The target is a TetR family transcriptional regulator.

Target sequence: MSPRPMARPGGRSARVQEAVHTAVRELESEVGRDALTVPLIAARAGVTPSTIYRRWGDLREVLSDVAVERLRPEAPPADHGDLATDLTTWAEHFLDEMTSPPGRAYLRDALLGDPDGTNAGQCSAYAADQVDVILARATERGERAPDVETVIDHVVSPMMYRILFRPSPLDAAYAHRLVAGLLDVARPASPQVDGEEAGEGAAPRGAGRR

Starting minibinder sequence: MSRRNERKLETVKDIIKELEAEVERADDGEKEELKRYVEEEIEEVEEDLEDDDDEDREVDEAFKKYLNKVLERLNQ

The predicted pose of the binder on its target:
């Protein structure tokens, strides 16, 4: 009879998750995604198939969890000391990663096995957290920065729409236009900073102005 | 109860339904194999219960309850 695990809160759940994720990655490289089954994963992970069904529900939900972990950013966003440069660099990297063949596969897996939207929420949090680091750095340097949701709406959401629904190739210029457009919209209307001129650019009452 | 747990409970009920069908059609030798299988499943879920969070515990307690009912039928 095997000894019982030593008493610890939460240790078995974490070990089971790690074992299952490792089993999926190993088996995927050995036999291909189409050959994966819950019994095969369970055997490799050293658990019963019922453990997987109880913890995840079905194969697609297991694959969704694995894909979300593979989409986790490996490092904080680059810091070039400039908001426009940092957002542009981040947006290029995001676009390149999500449109790569592995990125598209993980994005599909993440969404396909996510009936509650929990894993979609985690993917959104990855992006929001990265953007938040960039914006916080800019604010600390004294730059004016939009809030996170404005960046999501103007940069991330348009990229995701095209990634998911418009399979035409996207290039870095697209990401650059989105960031430039965001930063132009986020600026105060012209020349309040330069109002020393004898102009009347301080009258923001035109129709259609922000 | 979360929607995720509702789906997991549906899956658990499907597992039990299939197991019950196997019990119905099993001969005496097959019933001994099923009894051993159910006993092993109960042991596995009991290990999981030792450190389940509240959400996982809900599903695992239900599965254990259903398995015990199947085991009772196999012992008759």
């Amino acid at each position: 009879m095997s000894p019982r695990p030593m008493a610890r809160p939460g240790g078995r759940s974490a070990r089971v998750q790690e074992a299952v994720h490792t089993a999926v990655r190993e088996l995927e490289s050995e036999v291909g995604r189409d050959a994966l089954t819950v019994p095969l994963i369970a055997a490799r992970a050293g658990v019963t198939p019922s453990t997987i069904y109880r913890r995840w529900g079905d194969l697609r939900e297991v694959l969704s969890d694995v894909a979300v972990e593979r989409l986790r950013p490996e490092a904080p966003p680059a810091d070039h000391g400039d908001l426009a440069t940092d957002l542009t660099t981040w947006a290029e990297h995001f676009l390149d990663e999500m449109t790569s063949p592995p990125g598209r596969a993980y994005l599909r897996d993440a969404l396909l096995g996510d009936p509650d939207g929990t894993n979609a929420g985690q993917c959104s949090a990855y992006a929001a957290d990265q953007v938040d680091v960039i914006l916080a750095r800019a604010t600390e340097r004294g730059e004016r920065a939009p809030d996170v949701e404005t960046v999501i709406d103007h940069v991330v959401s348009p990229m995701m729409y095209r990634i998911l629904f418009r399979p035409s190739p996207l290039d870095a210029a697209y990401a650059h236009r989105l960031v430039a457009g965001l930063l132009d919209v986020a600026r105060p209307a012209s020349p309040q900073v330069d109002g020393e001129e004898a102009g009347e650019g301080a009258a923001p009452r035109g129709a259609g102005r922000r | 109860m979360s929607r995720r747990n509702e789906r997991k409970l549906e899956t658990v009920k499907d597992i039990i339904k299939e197991l019950e069908a196997e019990v119905e059609r099993a001969d005496d030798g097959e019933k001994e194999e099923l009894k051993r299988y159910v006993e092993e499943e109960i042991e596995e879920v009991e290990e999981d219960l030792e450190d389940d969070d509240d959400e996982d515990r809900e599903v695992d307690e239900a599965f254990k309850k259903y398995l015990n009912k199947v085991l009772e039928r196999l012992n008759q």

None of these binders was made or tested; all structures and effects on binding are predictions.

The first variant was V12I+N68E. Binder V12, in helix 1, only grazed the target's R54, and N68, in helix 3, had no lasting contact with the target. Here the pair raised predicted binding, and the variant became the running best. I12 packed against R54, while E68 stayed clear of the target. The extra carbon of isoleucine probably helped it reach the arginine, although the two mutations were not tried separately.

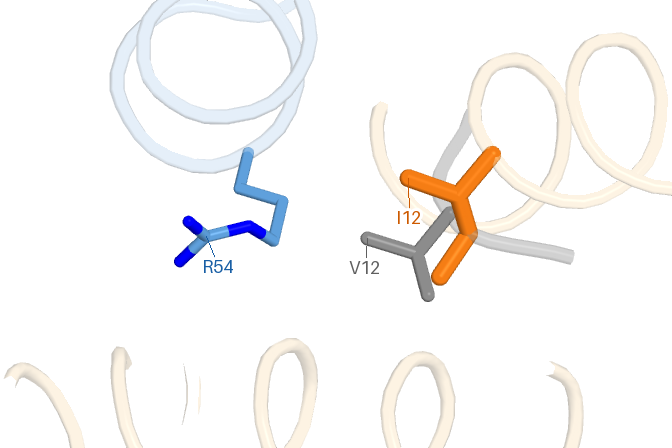
V12I beside target R54, with the old side chain in gray, the new one in orange and target residues in blue. Each close-up shows one of several predicted models, with close polar atoms joined by dashes; the description keeps to bonds found in a majority of the models.

Next came E41N+D60Y. In helix 2, binder E41 lay against target T48 and hydrogen-bonded to S50; in helix 3, D60 formed a salt bridge with target R54. The takeaway for this pair was that predicted binding deteriorated sharply, and it was dropped. The variant could not be placed reliably on the target. Tyrosine cannot replace a salt bridge, and asparagine has less reach than glutamate, so either change could have been responsible.

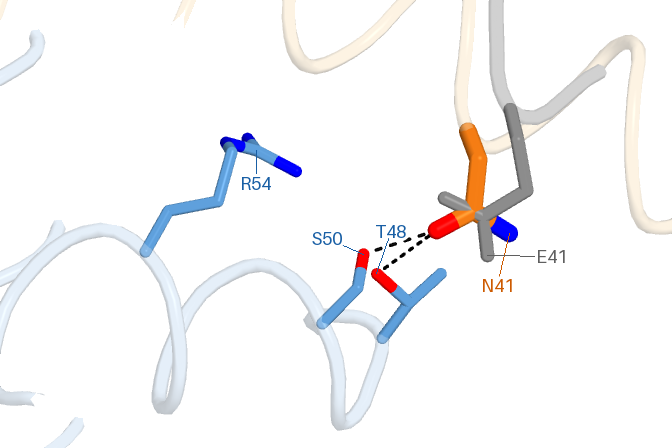
E41N with target T48, S50 and R54.

D48K+D53H changed two binder aspartates. D48, in helix 2, formed salt bridges with target R12, R54 and R55, whereas the loop residue D53 had no persistent contact. This variant's predicted grip on the target was far looser than that of the running best. No dependable model of the complex emerged. Putting a positive lysine among arginines was the likelier cause, though D53H may have contributed.

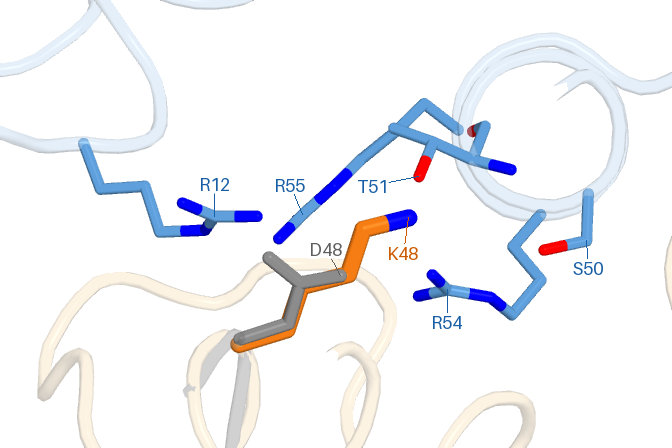
D48K, overlaid on the earlier design's pose, with target R12, R54 and R55.

V59S altered a valine in the binder's helix 3 that rested against target R54. On the matter of V59S, predicted binding suffered badly, and the valine stayed. The binder's position on the target became uncertain. Arginine has a hydrocarbon stem as well as a charged tip, and a small, polar serine presumably covered it poorly or supported the binder's own fold less well.

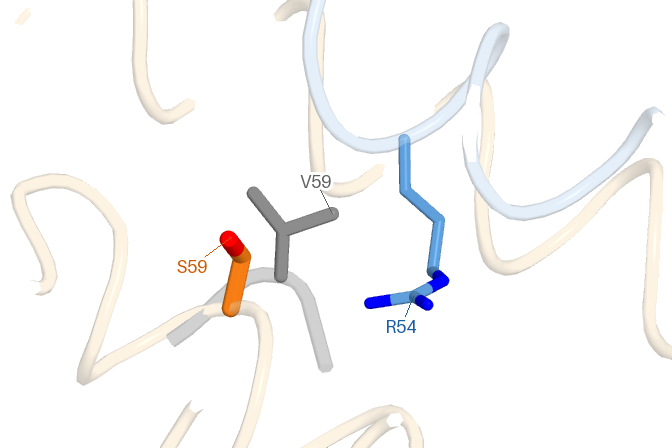
V59S next to target R54.

E41I, on its own, replaced the binder glutamate that touched target T48 and hydrogen-bonded to S50. As a variant of the running best, E41I was predicted to be a weaker binder, and it was not kept. I41 lay against both residues but could not form the hydrogen bond. Binder E40 and E44 gained contacts with T48, while E44 lost its salt bridge to R12, K8 left W56 and V59 left R54. Nonpolar contact apparently did not make up for glutamate's polar end.

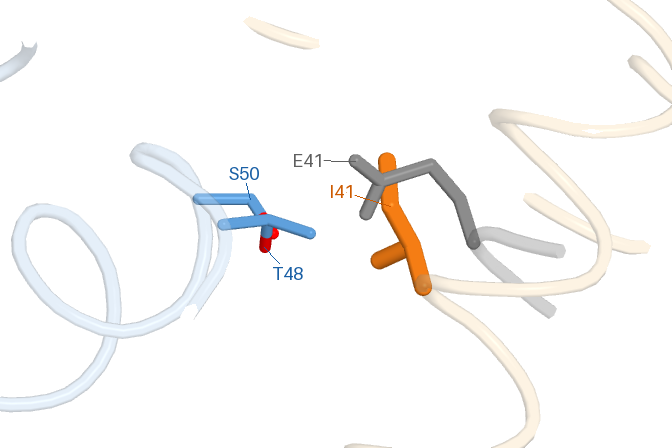
E41I with target T48 and S50.

In K8M+D51E, the first mutation replaced a helix 1 lysine that touched target W56 and hydrogen-bonded to the backbone of R55. The second replaced a helix 2 aspartate that engaged the target's R8, including by a salt bridge, and hydrogen-bonded to the backbone of R12. Once these were introduced, the modelled interaction weakened greatly, and both were discarded.

M8 packed against W56 and G57 without the hydrogen bond. E51 touched G11 and R12 and bonded to the backbone of R12 and S13, but no longer engaged target R8. Elsewhere, binder R4 picked up the R55 backbone and V59 lost R54. Losing lysine's hydrogen-bond donor may have mattered, but its share could not be separated.

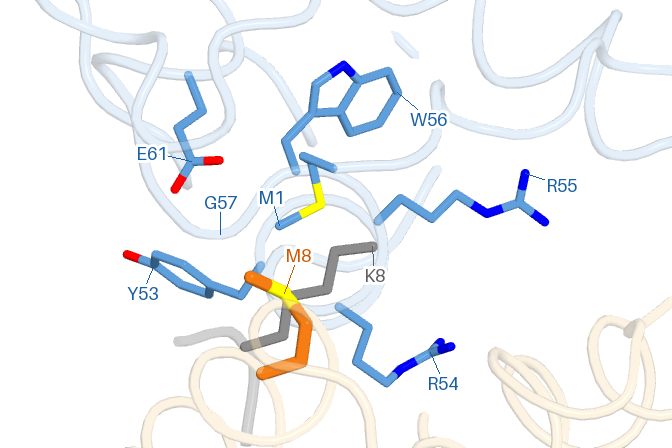
K8M with target R55, W56 and G57.

R4H+T11W changed two positions in the binder's helix 1. R4 only brushed target E61, D116 and T118, and T11 sat against Y53. Here the mutations lowered predicted binding steeply and were set aside. The variant had no well-defined placement on the target. Tryptophan may have been too bulky beside Y53, and the shorter, mostly neutral histidine may have been a poorer partner for the acidic residues.

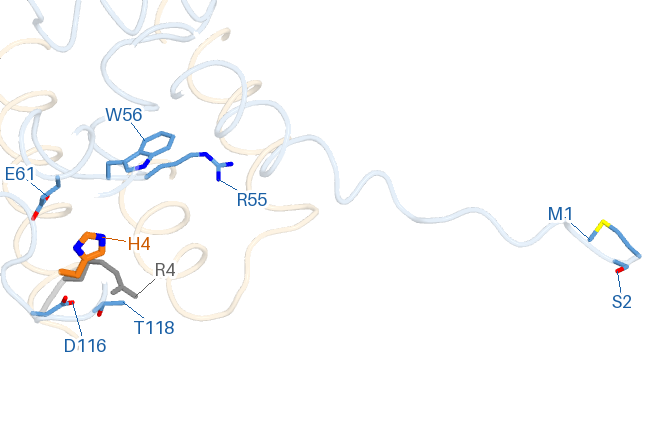
R4H with target E61, D116 and T118.

T11A+E58I replaced that same threonine against target Y53, along with a glutamate in the binder's helix 3 that made no regular contact. The takeaway for T11A+E58I was that predicted binding improved, making this the running best. A11 still touched Y53, and I58 remained off the interface. Binder R3 gained contacts with target P115 and D116, and R4 with E61, while R7 let go of P115 and D116. A small, helix-favoring alanine may have let helix 1 settle differently, although an indirect effect of I58 was also possible.

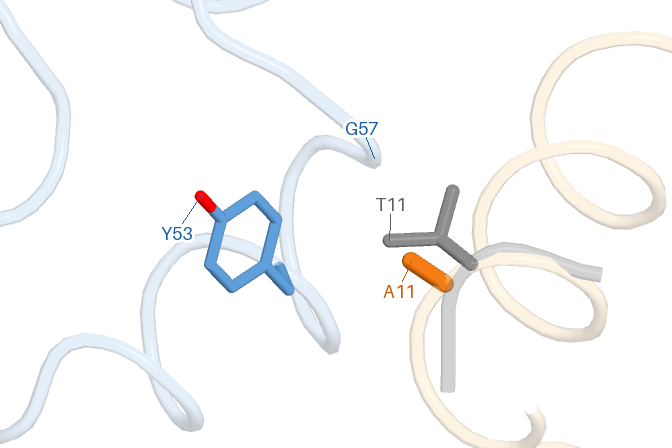
T11A with target Y53 and G57.

A11L+D48K followed. Binder A11 lay against target Y53, and D48 packed on R12 while forming salt bridges with R12, R54 and R55. The variant's computed grip was much looser than before, so neither mutation was carried forward. No trustworthy bound arrangement was found. Charge repulsion at position 48 could have explained this by itself, so the result said little about whether leucine fitted at position 11.

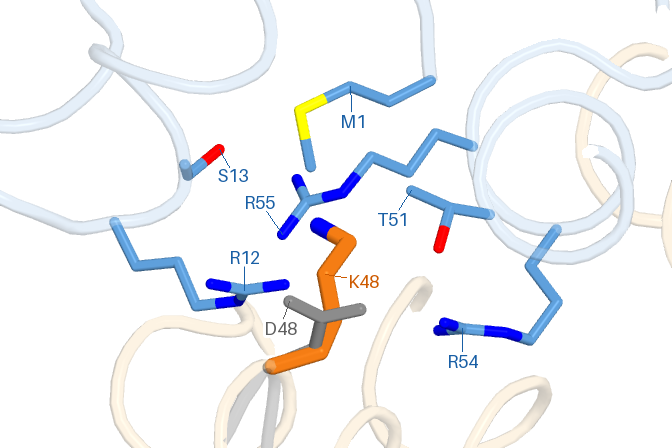
D48K, superimposed on the earlier design's pose, with target R12, R54 and R55.

D48Q+F63H put a neutral amide in place of the binder aspartate among those arginines and replaced a helix 3 phenylalanine that lay against target S50 and R54. On the matter of this pair, modelled binding suffered heavily, and the running best stood. The complex could not be modelled with confidence. Glutamine gave up the negative charge and histidine offered a smaller, more polar ring, either of which could have loosened the hold on R54.

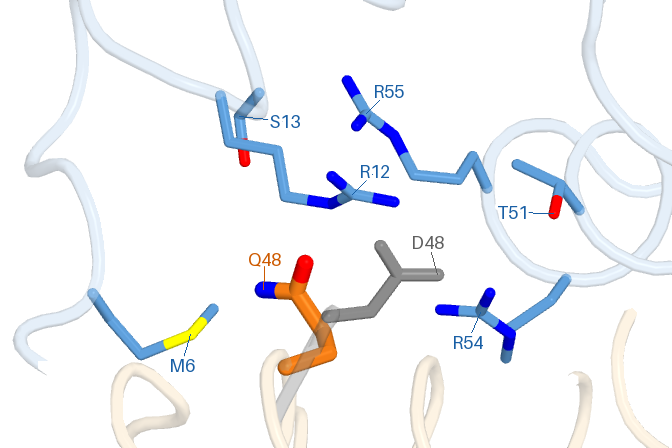
D48Q with target R12, R54 and R55.

V45A+F63L trimmed two nonpolar binder residues. V45, in helix 2, touched target R54, and F63 touched both S50 and R54. As a variant of the running best, it was expected to be a far weaker binder and was rejected. Its placement was again unreliable. Both replacements were still nonpolar, which suggested that size and shape also mattered around R54, though neither was isolated.

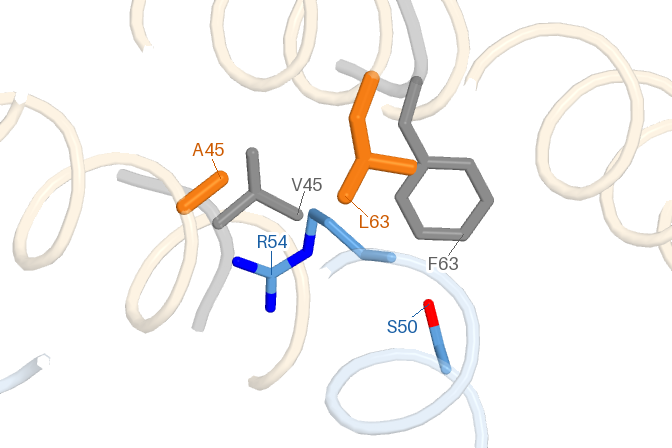
F63L and V45A with target S50 and R54.

E47Q+D51G removed two negative charges from the binder's helix 2. E47 lay against target R12 and formed a salt bridge with it, and D51 hydrogen-bonded to the backbone of R12 and S13. Once the pair was introduced, the predicted interaction persisted essentially unaltered, and the running best was retained. Q47 still lay against R12, now with a hydrogen bond, while G51 made no lasting contact. These charges therefore seemed dispensable, perhaps because D48 remained to pair with R12.

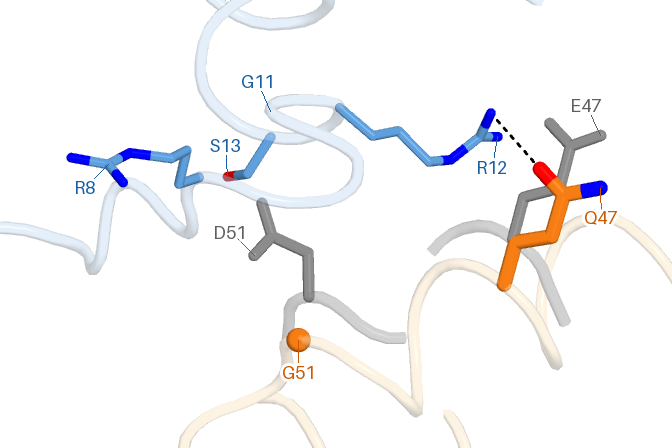
E47Q and D51G with target R8, G11, R12 and S13.

D48E lengthened, by one carbon, the binder side chain that packed on target R12 and paired with R12, R54 and R55. Here the mutation lowered predicted binding markedly, so the aspartate stayed. E48 kept the salt bridges but no longer packed on R12. Binder R4, R7 and E41 even gained contacts, with target E61, P115 and T48 respectively. The contacts did not explain so large a loss; possibly the site suited aspartate's shorter, less flexible side chain.

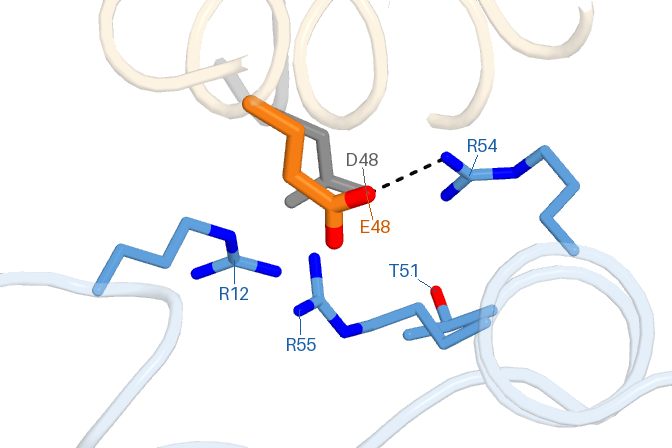
D48E with target R12, T51, R54 and R55.

R4N+I15W returned to helix 1. By now binder R4 lay against target W56 and E61, formed a salt bridge with D65 and hydrogen-bonded through its own backbone to D116. I15 rested on S50 and Y53. The takeaway for R4N+I15W was that computed binding deteriorated severely, and it was abandoned.

The binder shifted on the target. N4 only skimmed D116, while W15 still touched S50 and Y53. Binder R3 lost P115 and D116 and D48 stopped packing on R12, although R7 gained P115 and E41 bonded to T48. The lost reach and charge of arginine, the bulk of tryptophan, or both may have displaced the helix.

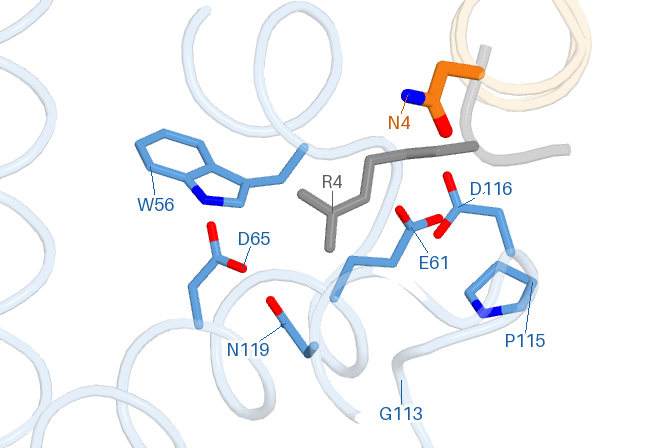
R4N with target W56, E61, D65 and D116.

K8R replaced the binder lysine that lay against target R54, R55 and W56 and hydrogen-bonded to the backbone of R55. The K8R variant's predicted grip was tighter than before, and it became the running best. The new arginine packed on R54 and R55 and hydrogen-bonded to the backbone of R54 instead. Binder I12 regained contact with R54, and D52 and D56 formed salt bridges with R55. Arginine's broad, flat donor group probably suited this stretch of backbone and helped position R55 toward the binder's aspartates.

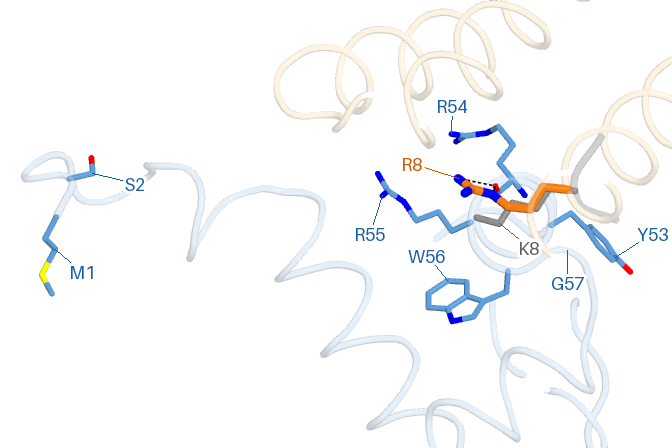
K8R with target R54, R55 and W56.

R8W+D48Q replaced that binder arginine, with its contacts to target R54 and R55, and the aspartate paired with R12, R54 and R55. On the matter of R8W+D48Q, predicted binding suffered greatly, and neither mutation was kept. The variant found no convincing position on the target. Tryptophan may have been unable to reproduce the backbone hydrogen bond, but losing D48 could have been enough, since every variant that replaced it had fared far worse.

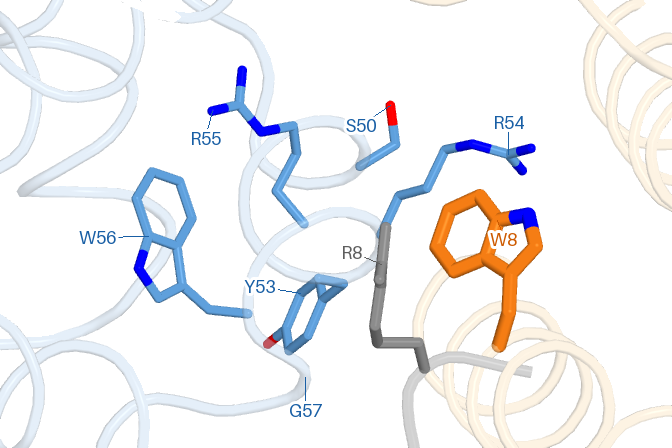
R8W with target Y53, R54, R55 and W56.

The best design overall carried K8R+T11A+V12I+E58I+N68E. It was predicted to bind far better than the starting design, with a confidently modelled interface.

Final sequence: MSRRNERRLEAIKDIIKELEAEVERADDGEKEELKRYVEEEIEEVEEDLEDDDDEDRIVDEAFKKYLEKVLERLNQ

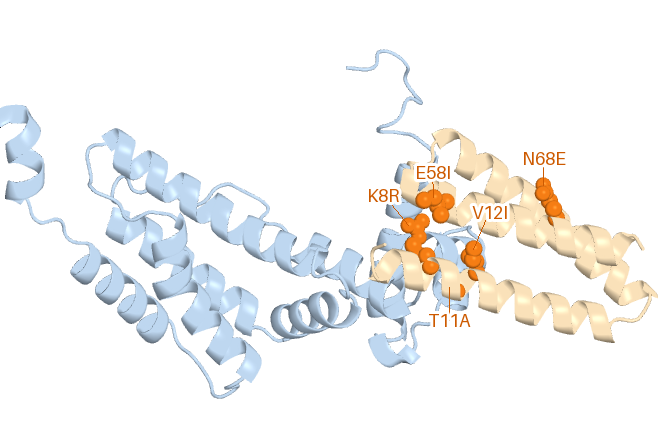
The final complex, with the target in pale blue, the binder in pale orange and side chains that differ from the start as orange spheres.

The predictions favored a binder that met the target's R12, R54 and R55 with acidic side chains and surrounded R54 with nonpolar ones. Binder position 48 needed aspartate specifically, as even glutamate was a poor substitute. D52, D56 and D60 added salt bridges, and I12, V45, V59 and F63 supplied the packing. The evidence was clearest for V59, the only one of those four changed alone.

Along the binder's helix 1, the predictions favored arginine over lysine at position 8, facing the R54 backbone. The best design also had a small alanine at 11 and isoleucine at 15 against Y53, and arginine at 4 toward E61 and D65, though these were tested only in pairs. In helix 2, glutamate was preferred at 41, where it hydrogen-bonded to target S50, while positions 47 and 51 tolerated losing their charges together.

The changes to avoid, on these predictions, were replacing D48, shrinking the nonpolar side chains around R54 or making them polar, and giving up E41. Tryptophan at binder position 8, 11 or 15 also appeared only in much weaker predicted binders, though always alongside another mutation.